Design review of an antibody Fv against a DUF2513 domain-containing protein

The starting design was an antibody Fv directed at a DUF2513 domain-containing protein from Chloroflexota. All structures and outcomes here were computed, and none came from an assay.

Target sequence: MKRYMALILEILRFTERQCGDEHMIQPPEIDGYTPRQVHYHVGLCGEAGYLHVQASSKRGEFFIQSLTWQGHEELDKHRNGARS

Starting design: VH: QVQLQQSGAELMKPGASVKISCKATGYTSTRYDIEWVKQRPGHGLEWIGEIFLSQSKPNYNEKFKGKATFTADTSSNTAYMQLSSLTSEDSAVYYCAREVLRASGSYFYWGQGTSVTVSS VL: DIKMTQSPSSMYASLGERVTITCKASQDIYNELSWFQQKPGKSPKTLIYRGSNLGDGVPSRFSGSGSGQDYSLTISSLEYEDMGIYYCLQSRTRTLTFGSGTKLEIK

Predicted starting complex, target first:
Amino acid sequence: MKRYMALILEILRFTERQCGDEHMIQPPEIDGYTPRQVHYHVGLCGEAGYLHVQASSKRGEFFIQSLTWQGHEELDKHRNGARS
Amino acid sequence: QVQLQQSGAELMKPGASVKISCKATGYTSTRYDIEWVKQRPGHGLEWIGEIFLSQSKPNYNEKFKGKATFTADTSSNTAYMQLSSLTSEDSAVYYCAREVLRASGSYFYWGQGTSVTVSS
Amino acid sequence: DIKMTQSPSSMYASLGERVTITCKASQDIYNELSWFQQKPGKSPKTLIYRGSNLGDGVPSRFSGSGSGQDYSLTISSLEYEDMGIYYCLQSRTRTLTFGSGTKLEIK
Repeated sequence: MKRYMALILEILRFTERQCGDEHMIQPPEIDGYTPRQVHYHVGLCGEAGYLHVQASSKRGEFFIQSLTWQGHEELDKHRNGARS
Repeated sequence: QVQLQQSGAELMKPGASVKISCKATGYTSTRYDIEWVKQRPGHGLEWIGEIFLSQSKPNYNEKFKGKATFTADTSSNTAYMQLSSLTSEDSAVYYCAREVLRASGSYFYWGQGTSVTVSS
Repeated sequence: DIKMTQSPSSMYASLGERVTITCKASQDIYNELSWFQQKPGKSPKTLIYRGSNLGDGVPSRFSGSGSGQDYSLTISSLEYEDMGIYYCLQSRTRTLTFGSGTKLEIK
């Protein structure tokens, strides 16, 4: 499974806006990517320390809890200019 | 591809409630937001709130808390907005819009609108 | 909540003229801004998303620019079909906020 940095960044942006005061959220649909690709990249975000992610009781499911400090830093690094 | 079908026009009396539907067709995923937007004649667009369909998780504009209630039926890929205690101020066209997340940013596809007219 | 100040509220322009519409946010929105066109009796249509990306099927005469708090929509050469009302929308925060709209008319 190939890693797409653009997909990582979109997952982080979604999390920043959606994960307010509470509730773990299911990974969203992201246009141009399969659900399996999104799932894989949510996992990568957890491994990289960008997200707090909770595995569900079902194999292969994640719930997105929040951005970590590192997740915020990574998002901010790519936010203030032309996208790379 | 992405298509949103809203329910038909409603003529309502003051004090009643109305429920507007927004059905997404052309795909099976429910892991997205539906935005609800109000447009009064001669006025601009006003965001009412959103619902994340698969979890039926609403996020309301504070101005519309108590007025609007969002629900969803994930089996039919349909979002609903109920407006309560209708007044003439609620006469408007109501749009639903699907927020599609792209790596290049959020993209919005709009429903055709539902006219609600409140008269005595 | 973020306030969006859109200007002008209405304008007249000639065919072929360059048209610029602006939105100012009350705080940084990090290019999380969309532009929509609404023709009479129709639903809004996405023109620009994430500040500068053209929407699907949108003519290249439309462009978006800006950063921080200040954003612009430009029509490089006005065509008759461009009449309508234009709105910006910020999606940086949990509460989405529209600009008040700009009515564009051909004189």

Binder residues are marked HC (heavy chain) or LC (light chain), and numbering is sequential along each chain.

The heavy chain lay along the target loop from M24 to D31, with CDR-H2 at one end, CDR-H1 around the middle and CDR-H3 at the other end. HC L101 reached between this loop and the target helix bearing F14. On that helix, target R17 formed salt bridges with HC E50 and HC E99, while target Q18 hydrogen-bonded to HC D33. The light chain met the same helix and extended to another at target R79 and N80. Each mutant was compared with the parent sequence, meaning the best design up to that point.

1. HC E99R, in CDR-H3, decreased predicted affinity. The glutamate had formed a salt bridge with target R17, and the mutant could not be placed reliably on the target. Reversing the charge probably turned an attraction into a repulsion between arginines.

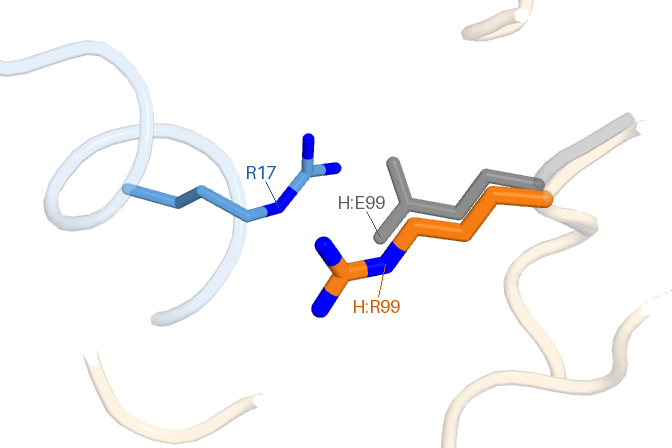
HC E99R is shown near target R17, with the old side chain gray, the new one orange and the target residue blue. Dashes in these pictures mark polar contacts in a single prediction; the text follows the consensus of the predictions, so the two can differ.

2. With LC R94S, in CDR-L3, computed binding went down sharply. The arginine had hydrogen-bonded to the backbone of target Q18 and rested against target G20. No dependable pose emerged for the mutant, but serine was plausibly too short to reach that stretch of backbone.

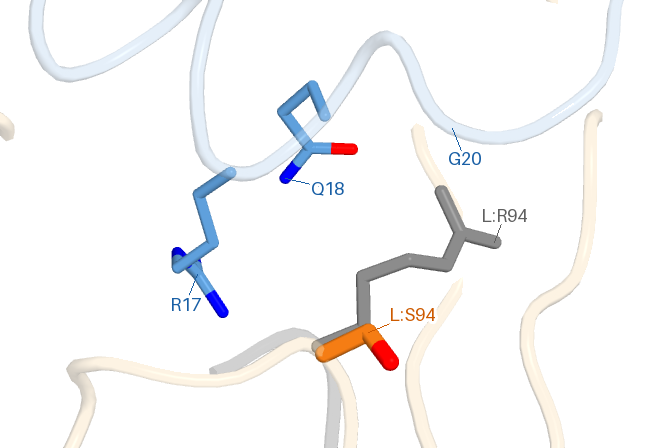
LC R94S is laid onto the earlier design's pose beside target R17, Q18 and G20.

3. LC R92K, in CDR-L3, was predicted to be beneficial, and the mutant became the parent sequence. Arginine had formed a salt bridge with target E16 while lying near the positive charge of target R79. Lysine lacked the bridge in this model and settled against R79 despite their like charges. Its smaller charged tip may have fitted this spot more easily, though the contacts did not clearly explain the gain.

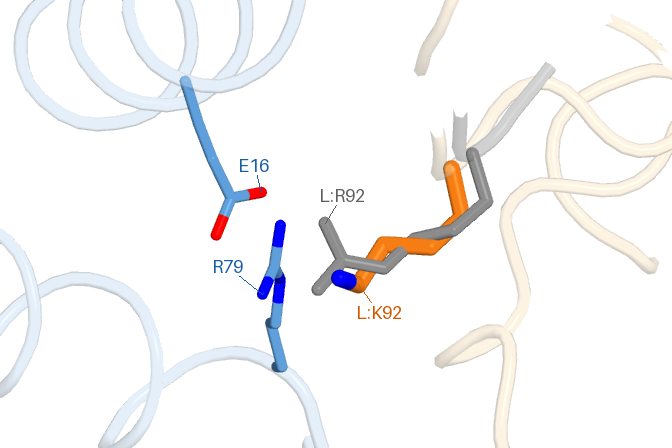
LC R92K is shown with target E16 and R79.

4. HC R102Y, in CDR-H3, was inferior by the score. Both side chains lay against target D31, but only arginine could form a salt bridge with it. Since contact survived the mutation, the loss of charge pairing was the likely cost.

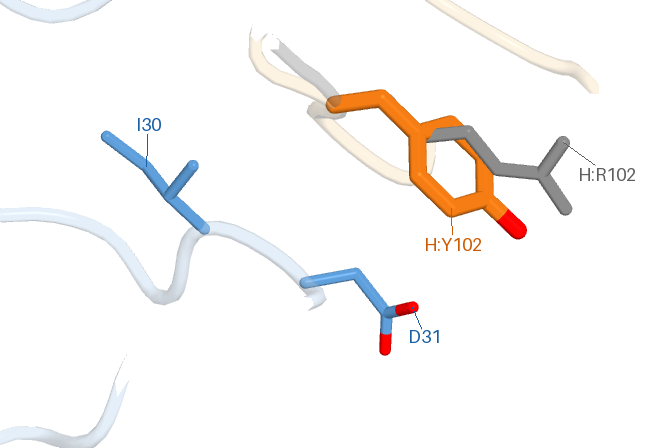
HC R102Y is shown beside target I30 and D31.

5. LC Y30R, in CDR-L1, decreased predicted affinity. Tyrosine had rested against target R79. Arginine kept that contact, reached target L75 and formed a salt bridge with target E16. Among other changes, LC D28 paired with target R79, and LC K92 no longer had its charge near that residue. These apparently favorable contacts did not account for the decline, although losing the aromatic ring may have mattered.

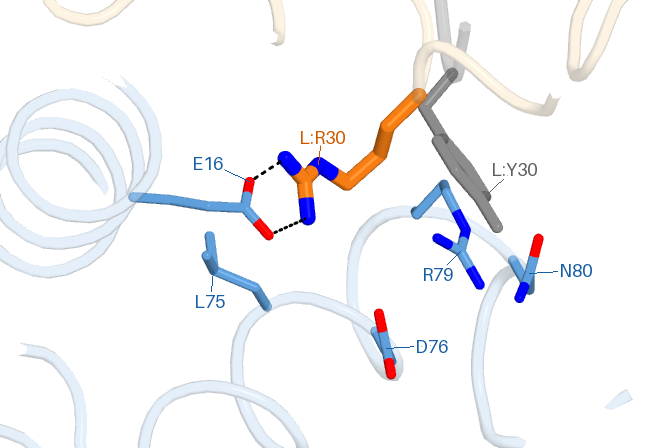
LC Y30R is shown among target E16, L75, D76, R79 and N80.

6. HC S29A, in CDR-H1, was predicted to be strongly deleterious. Serine had hydrogen-bonded to target E29, and the mutant's placement was uncertain. Alanine differs only in lacking the hydroxyl, which suggested that this small polar group helped hold CDR-H1 against the target loop.

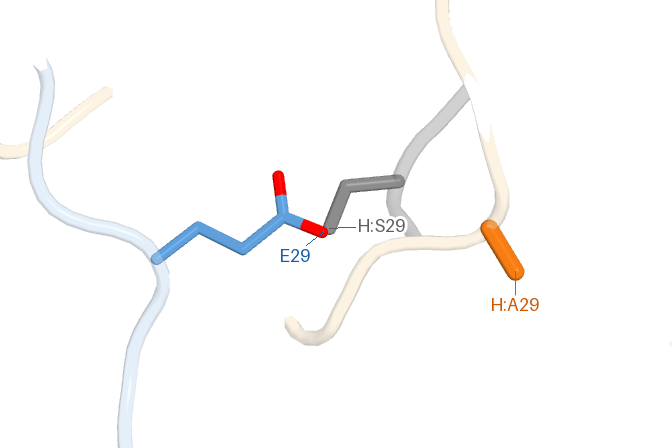
HC S29A is shown next to target E29.

7. LC R94D, in CDR-L3, was far inferior by the score. In the parent sequence the arginine only grazed target R17 and G20, yet the mutant had no trustworthy pose. Such light contact explained little. Together with the serine result, the loss hinted at a need for length or positive charge near the end of the target helix, where backbone carbonyls tend to be exposed.

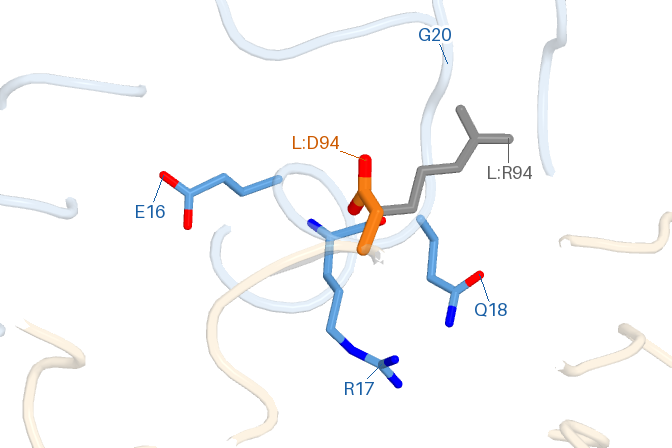
LC R94D is laid onto the earlier design's pose near target E16, R17, Q18 and G20.

8. With LC Y30Q, in CDR-L1, computed binding went down. Glutamine stayed against target R79 and added a hydrogen bond to it. As with arginine here, a new polar interaction did not make up for removing tyrosine, whose flat ring may have offered R79 a better surface than a flexible chain could.

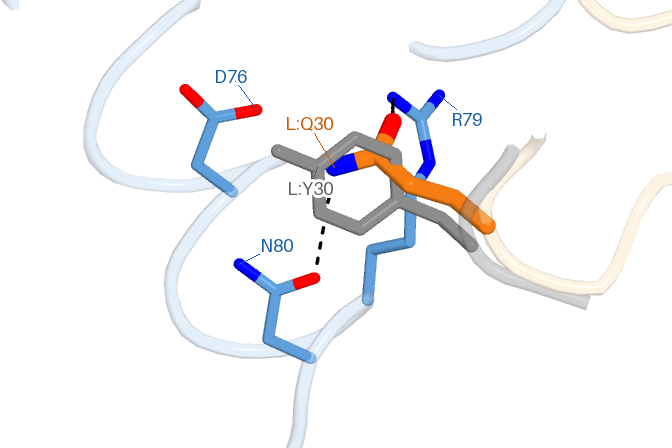
LC Y30Q is shown with target D76, R79 and N80.

9. LC K92N, in CDR-L3, greatly decreased predicted affinity. Lysine had lain against target R79, whereas asparagine held no consistent contact and the binder shifted. HC R102 lost its packing against target D31, HC A103 its backbone hydrogen bond to target R13, and LC L96 its contact with target R17. A short, neutral side chain here apparently unsettled both chains.

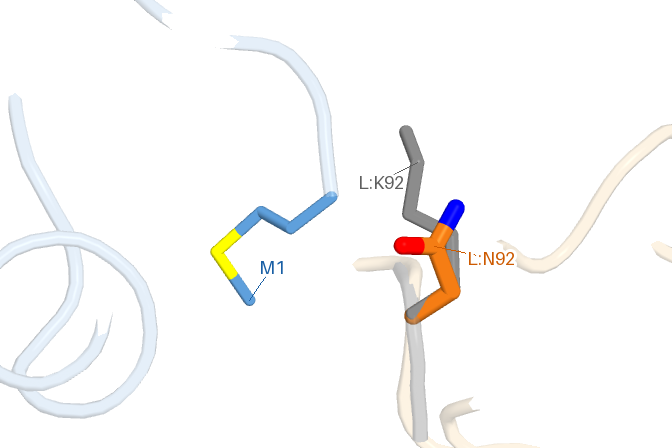
LC K92N is shown with target M1, with the old binder laid onto the new pose.

10. HC V100S, in CDR-H3, was predicted to be deleterious. Valine had sat against target D31, which serine scarcely reached. Even beside an acidic residue, the bulk of a branched nonpolar side chain seemed more useful than a hydroxyl.

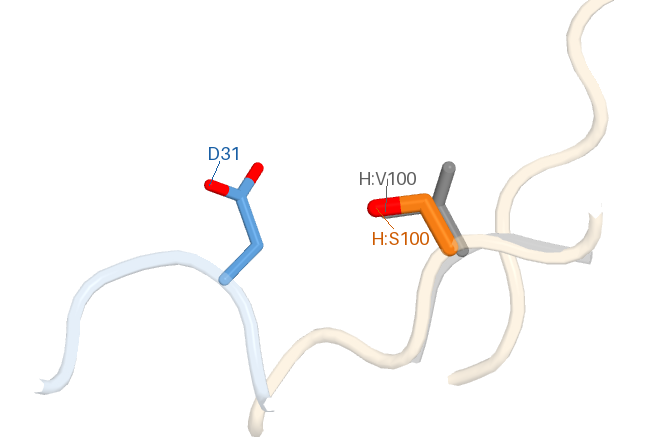
HC V100S is shown beside target D31.

11. HC R31N, in CDR-H1, sent computed binding steeply down. Arginine had stretched along target Q26 and P28 and hydrogen-bonded to the backbone of target P27, while its own backbone paired with that of target E29. The mutant could not be positioned with confidence. Asparagine can also form hydrogen bonds, but presumably lacked the length to cover this loop.

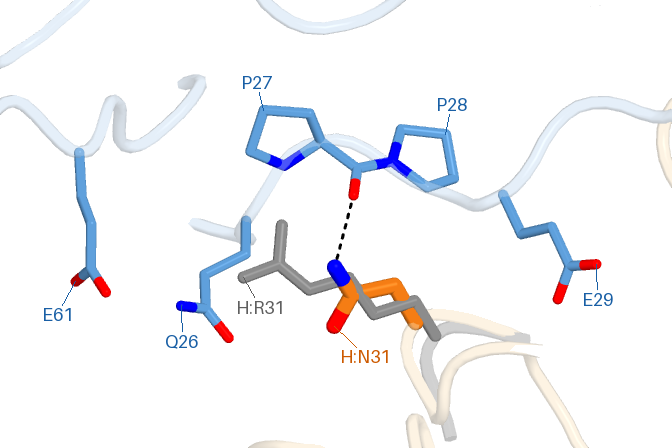
HC R31N is shown with target Q26, P27, P28, E29 and E61.

12. For HC L101Q, in CDR-H3, predicted affinity decreased markedly. Leucine had nestled among target E10, F14, P28 and I30, with a main-chain hydrogen bond to the backbone of target D31. The mutant yielded no reliable pose. The pocket was largely nonpolar, so burying an amide there probably cost more in lost hydration than it returned.

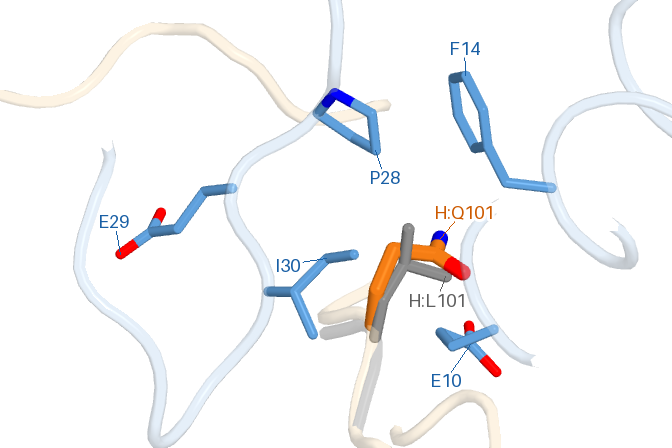
HC L101Q is shown among target E10, F14, P28, E29 and I30.

13. HC A103P, in CDR-H3, was inferior by the score. Proline kept the backbone hydrogen bond to target R13 but exchanged alanine's contact with target A6 for one with target Y33. Elsewhere, LC R50 came against target R13 and LC L96 left target R17. The rigid ring may have seated the loop less well.

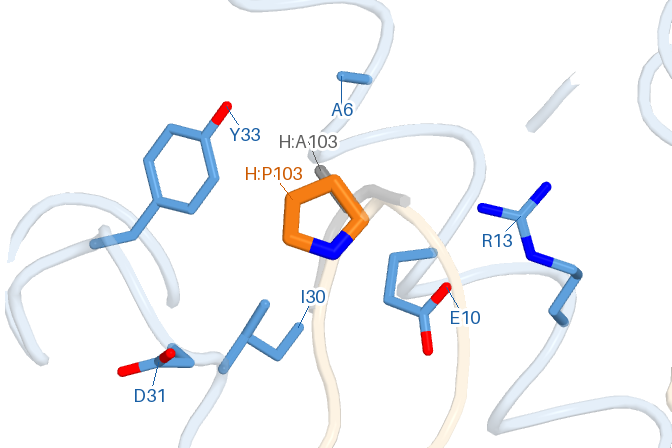
HC A103P is shown with nearby target residues, including A6, R13 and Y33.

14. HC L101Y, in CDR-H3, was predicted to be about neutral, and leucine was retained. Tyrosine preserved the contacts with target F14, P28 and I30 and the backbone bond to target D31. It gave up target E10 but hydrogen-bonded to target R17 and Q18. LC S91 gained a backbone hydrogen bond to target R17, while LC L96 lost contact with R17 and HC F52 with F14. Unlike glutamine, the ring probably supplied enough nonpolar surface for gains and losses to balance.

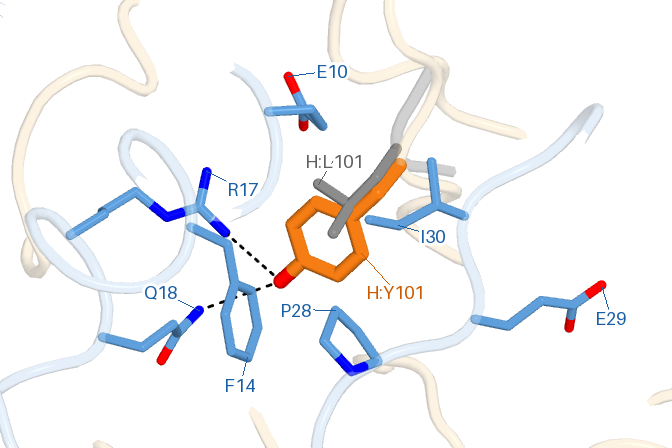
HC L101Y is shown with target residues including F14, R17, Q18, P28 and I30.

15. With HC K57L, in CDR-H2, computed binding went up, and the mutation joined LC R92K in the parent sequence. Lysine had hydrogen-bonded to the backbone of target Q18 and leaned on target H23. Leucine kept only the H23 contact, and LC R50 gained contact with target R13. A nonpolar side chain may have suited the histidine ring while avoiding the cost of partly burying a charge.

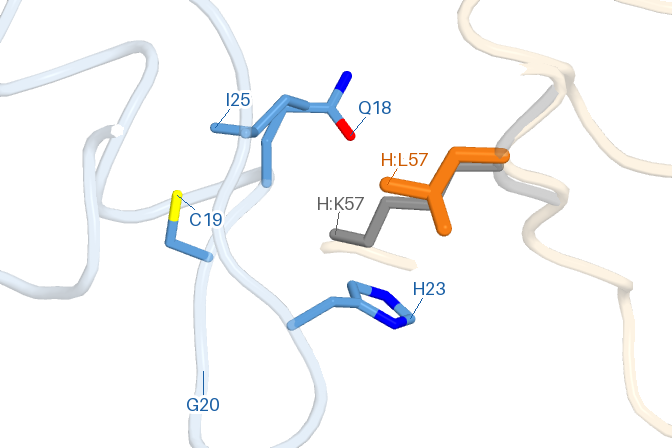
HC K57L is shown near target Q18, C19, G20, H23 and I25.

16. HC E50W, in CDR-H2, was far inferior by the score. The salt bridge to target R17 disappeared, and tryptophan lay against target Q18 instead. Its bulk may have contributed, but alongside HC E99R the result suggested that R17 needed its acidic partners.

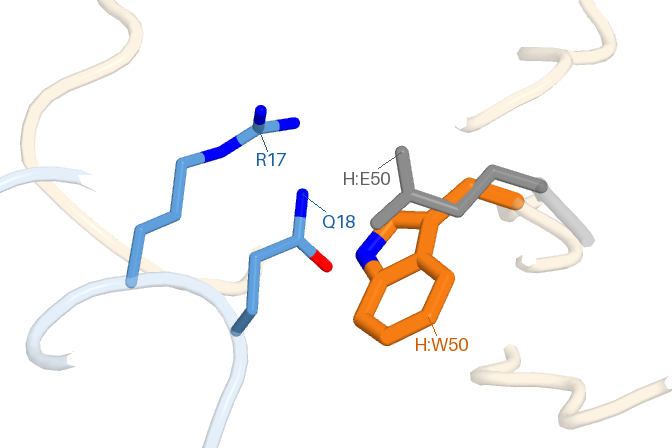
HC E50W is shown beside target R17 and Q18.

17. HC L101V, in CDR-H3, was predicted to be highly deleterious. Valine retained the contact with target I30 and the backbone bond to target D31, but no longer reached target F14 or P28. HC A103 also lost its hydrogen bond to target R13 and met target Y33. Given that tyrosine was tolerated, the pocket appeared to need reach as well as nonpolar character.

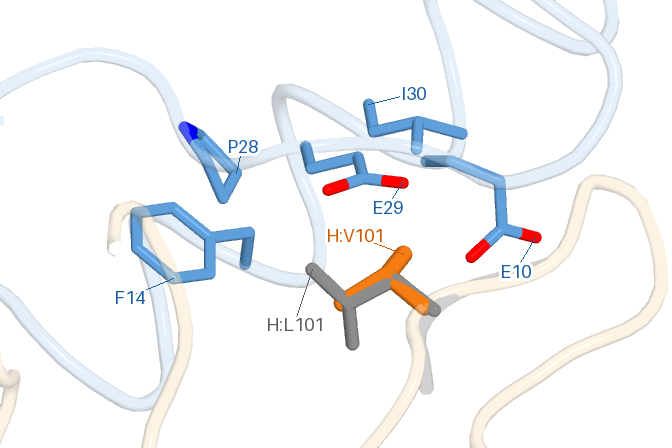
HC L101V is shown with target E10, F14, P28, E29 and I30.

18. LC K92L, in CDR-L3, decreased predicted affinity. In this parent sequence, lysine formed a salt bridge with target E16 as well as lying against target R79. Leucine merely brushed target E16, R17 and R79, and HC A103 lost its backbone bond to target R13. Removing the like charge near R79 apparently did not repay the lost bridge and packing.

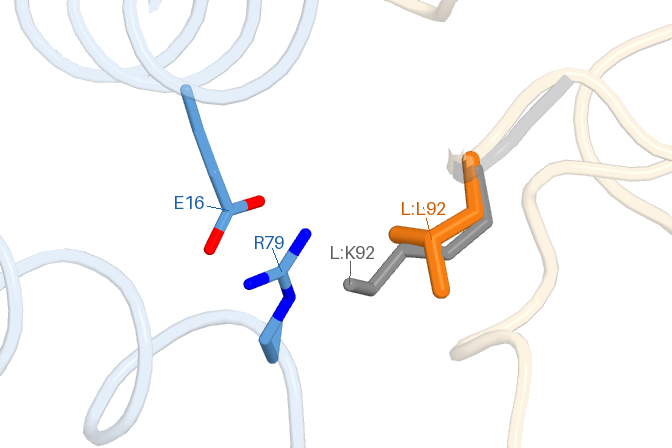
LC K92L is shown near target E16 and R79.

The best design carried LC R92K + HC K57L. Its predicted binding was far better than that of the starting design, and its interface was modelled with confidence.

Final design: VH: QVQLQQSGAELMKPGASVKISCKATGYTSTRYDIEWVKQRPGHGLEWIGEIFLSQSLPNYNEKFKGKATFTADTSSNTAYMQLSSLTSEDSAVYYCAREVLRASGSYFYWGQGTSVTVSS VL: DIKMTQSPSSMYASLGERVTITCKASQDIYNELSWFQQKPGKSPKTLIYRGSNLGDGVPSRFSGSGSGQDYSLTISSLEYEDMGIYYCLQSKTRTLTFGSGTKLEIK

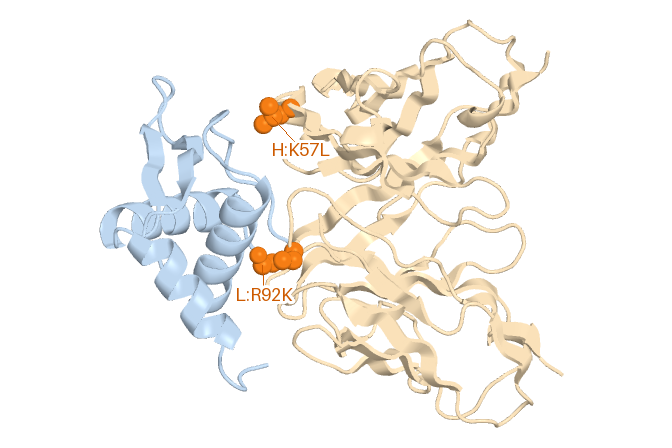
The whole final complex is shown with the target pale blue, the binder pale orange and the side chains that differ from the start as orange spheres.

The predictions favored a binder that followed the target loop closely and filled the pocket lined by target F14, P28 and I30. HC 101 needed a large, mostly nonpolar side chain, with leucine and tyrosine about equal. Along the loop, the preferred residues were serine at HC 29 for target E29, a long arginine at HC 31 for target Q26 to P28, and valine at HC 100 with arginine at HC 102 for target D31. Leucine was favored over lysine at HC 57, against target H23.

On the helices, the predictions favored glutamates at HC 50 and HC 99 around target R17, tyrosine at LC 30 against target R79, lysine at LC 92 near target E16 and R79, and arginine at LC 94 near the backbone of target Q18. They argued against removing the charged partners of target R17 or D31, dropping the hydroxyl at HC 29, shortening HC 31, LC 92 or LC 94, placing valine or glutamine in the pocket, and trading the ring at LC 30 for extra polar contacts.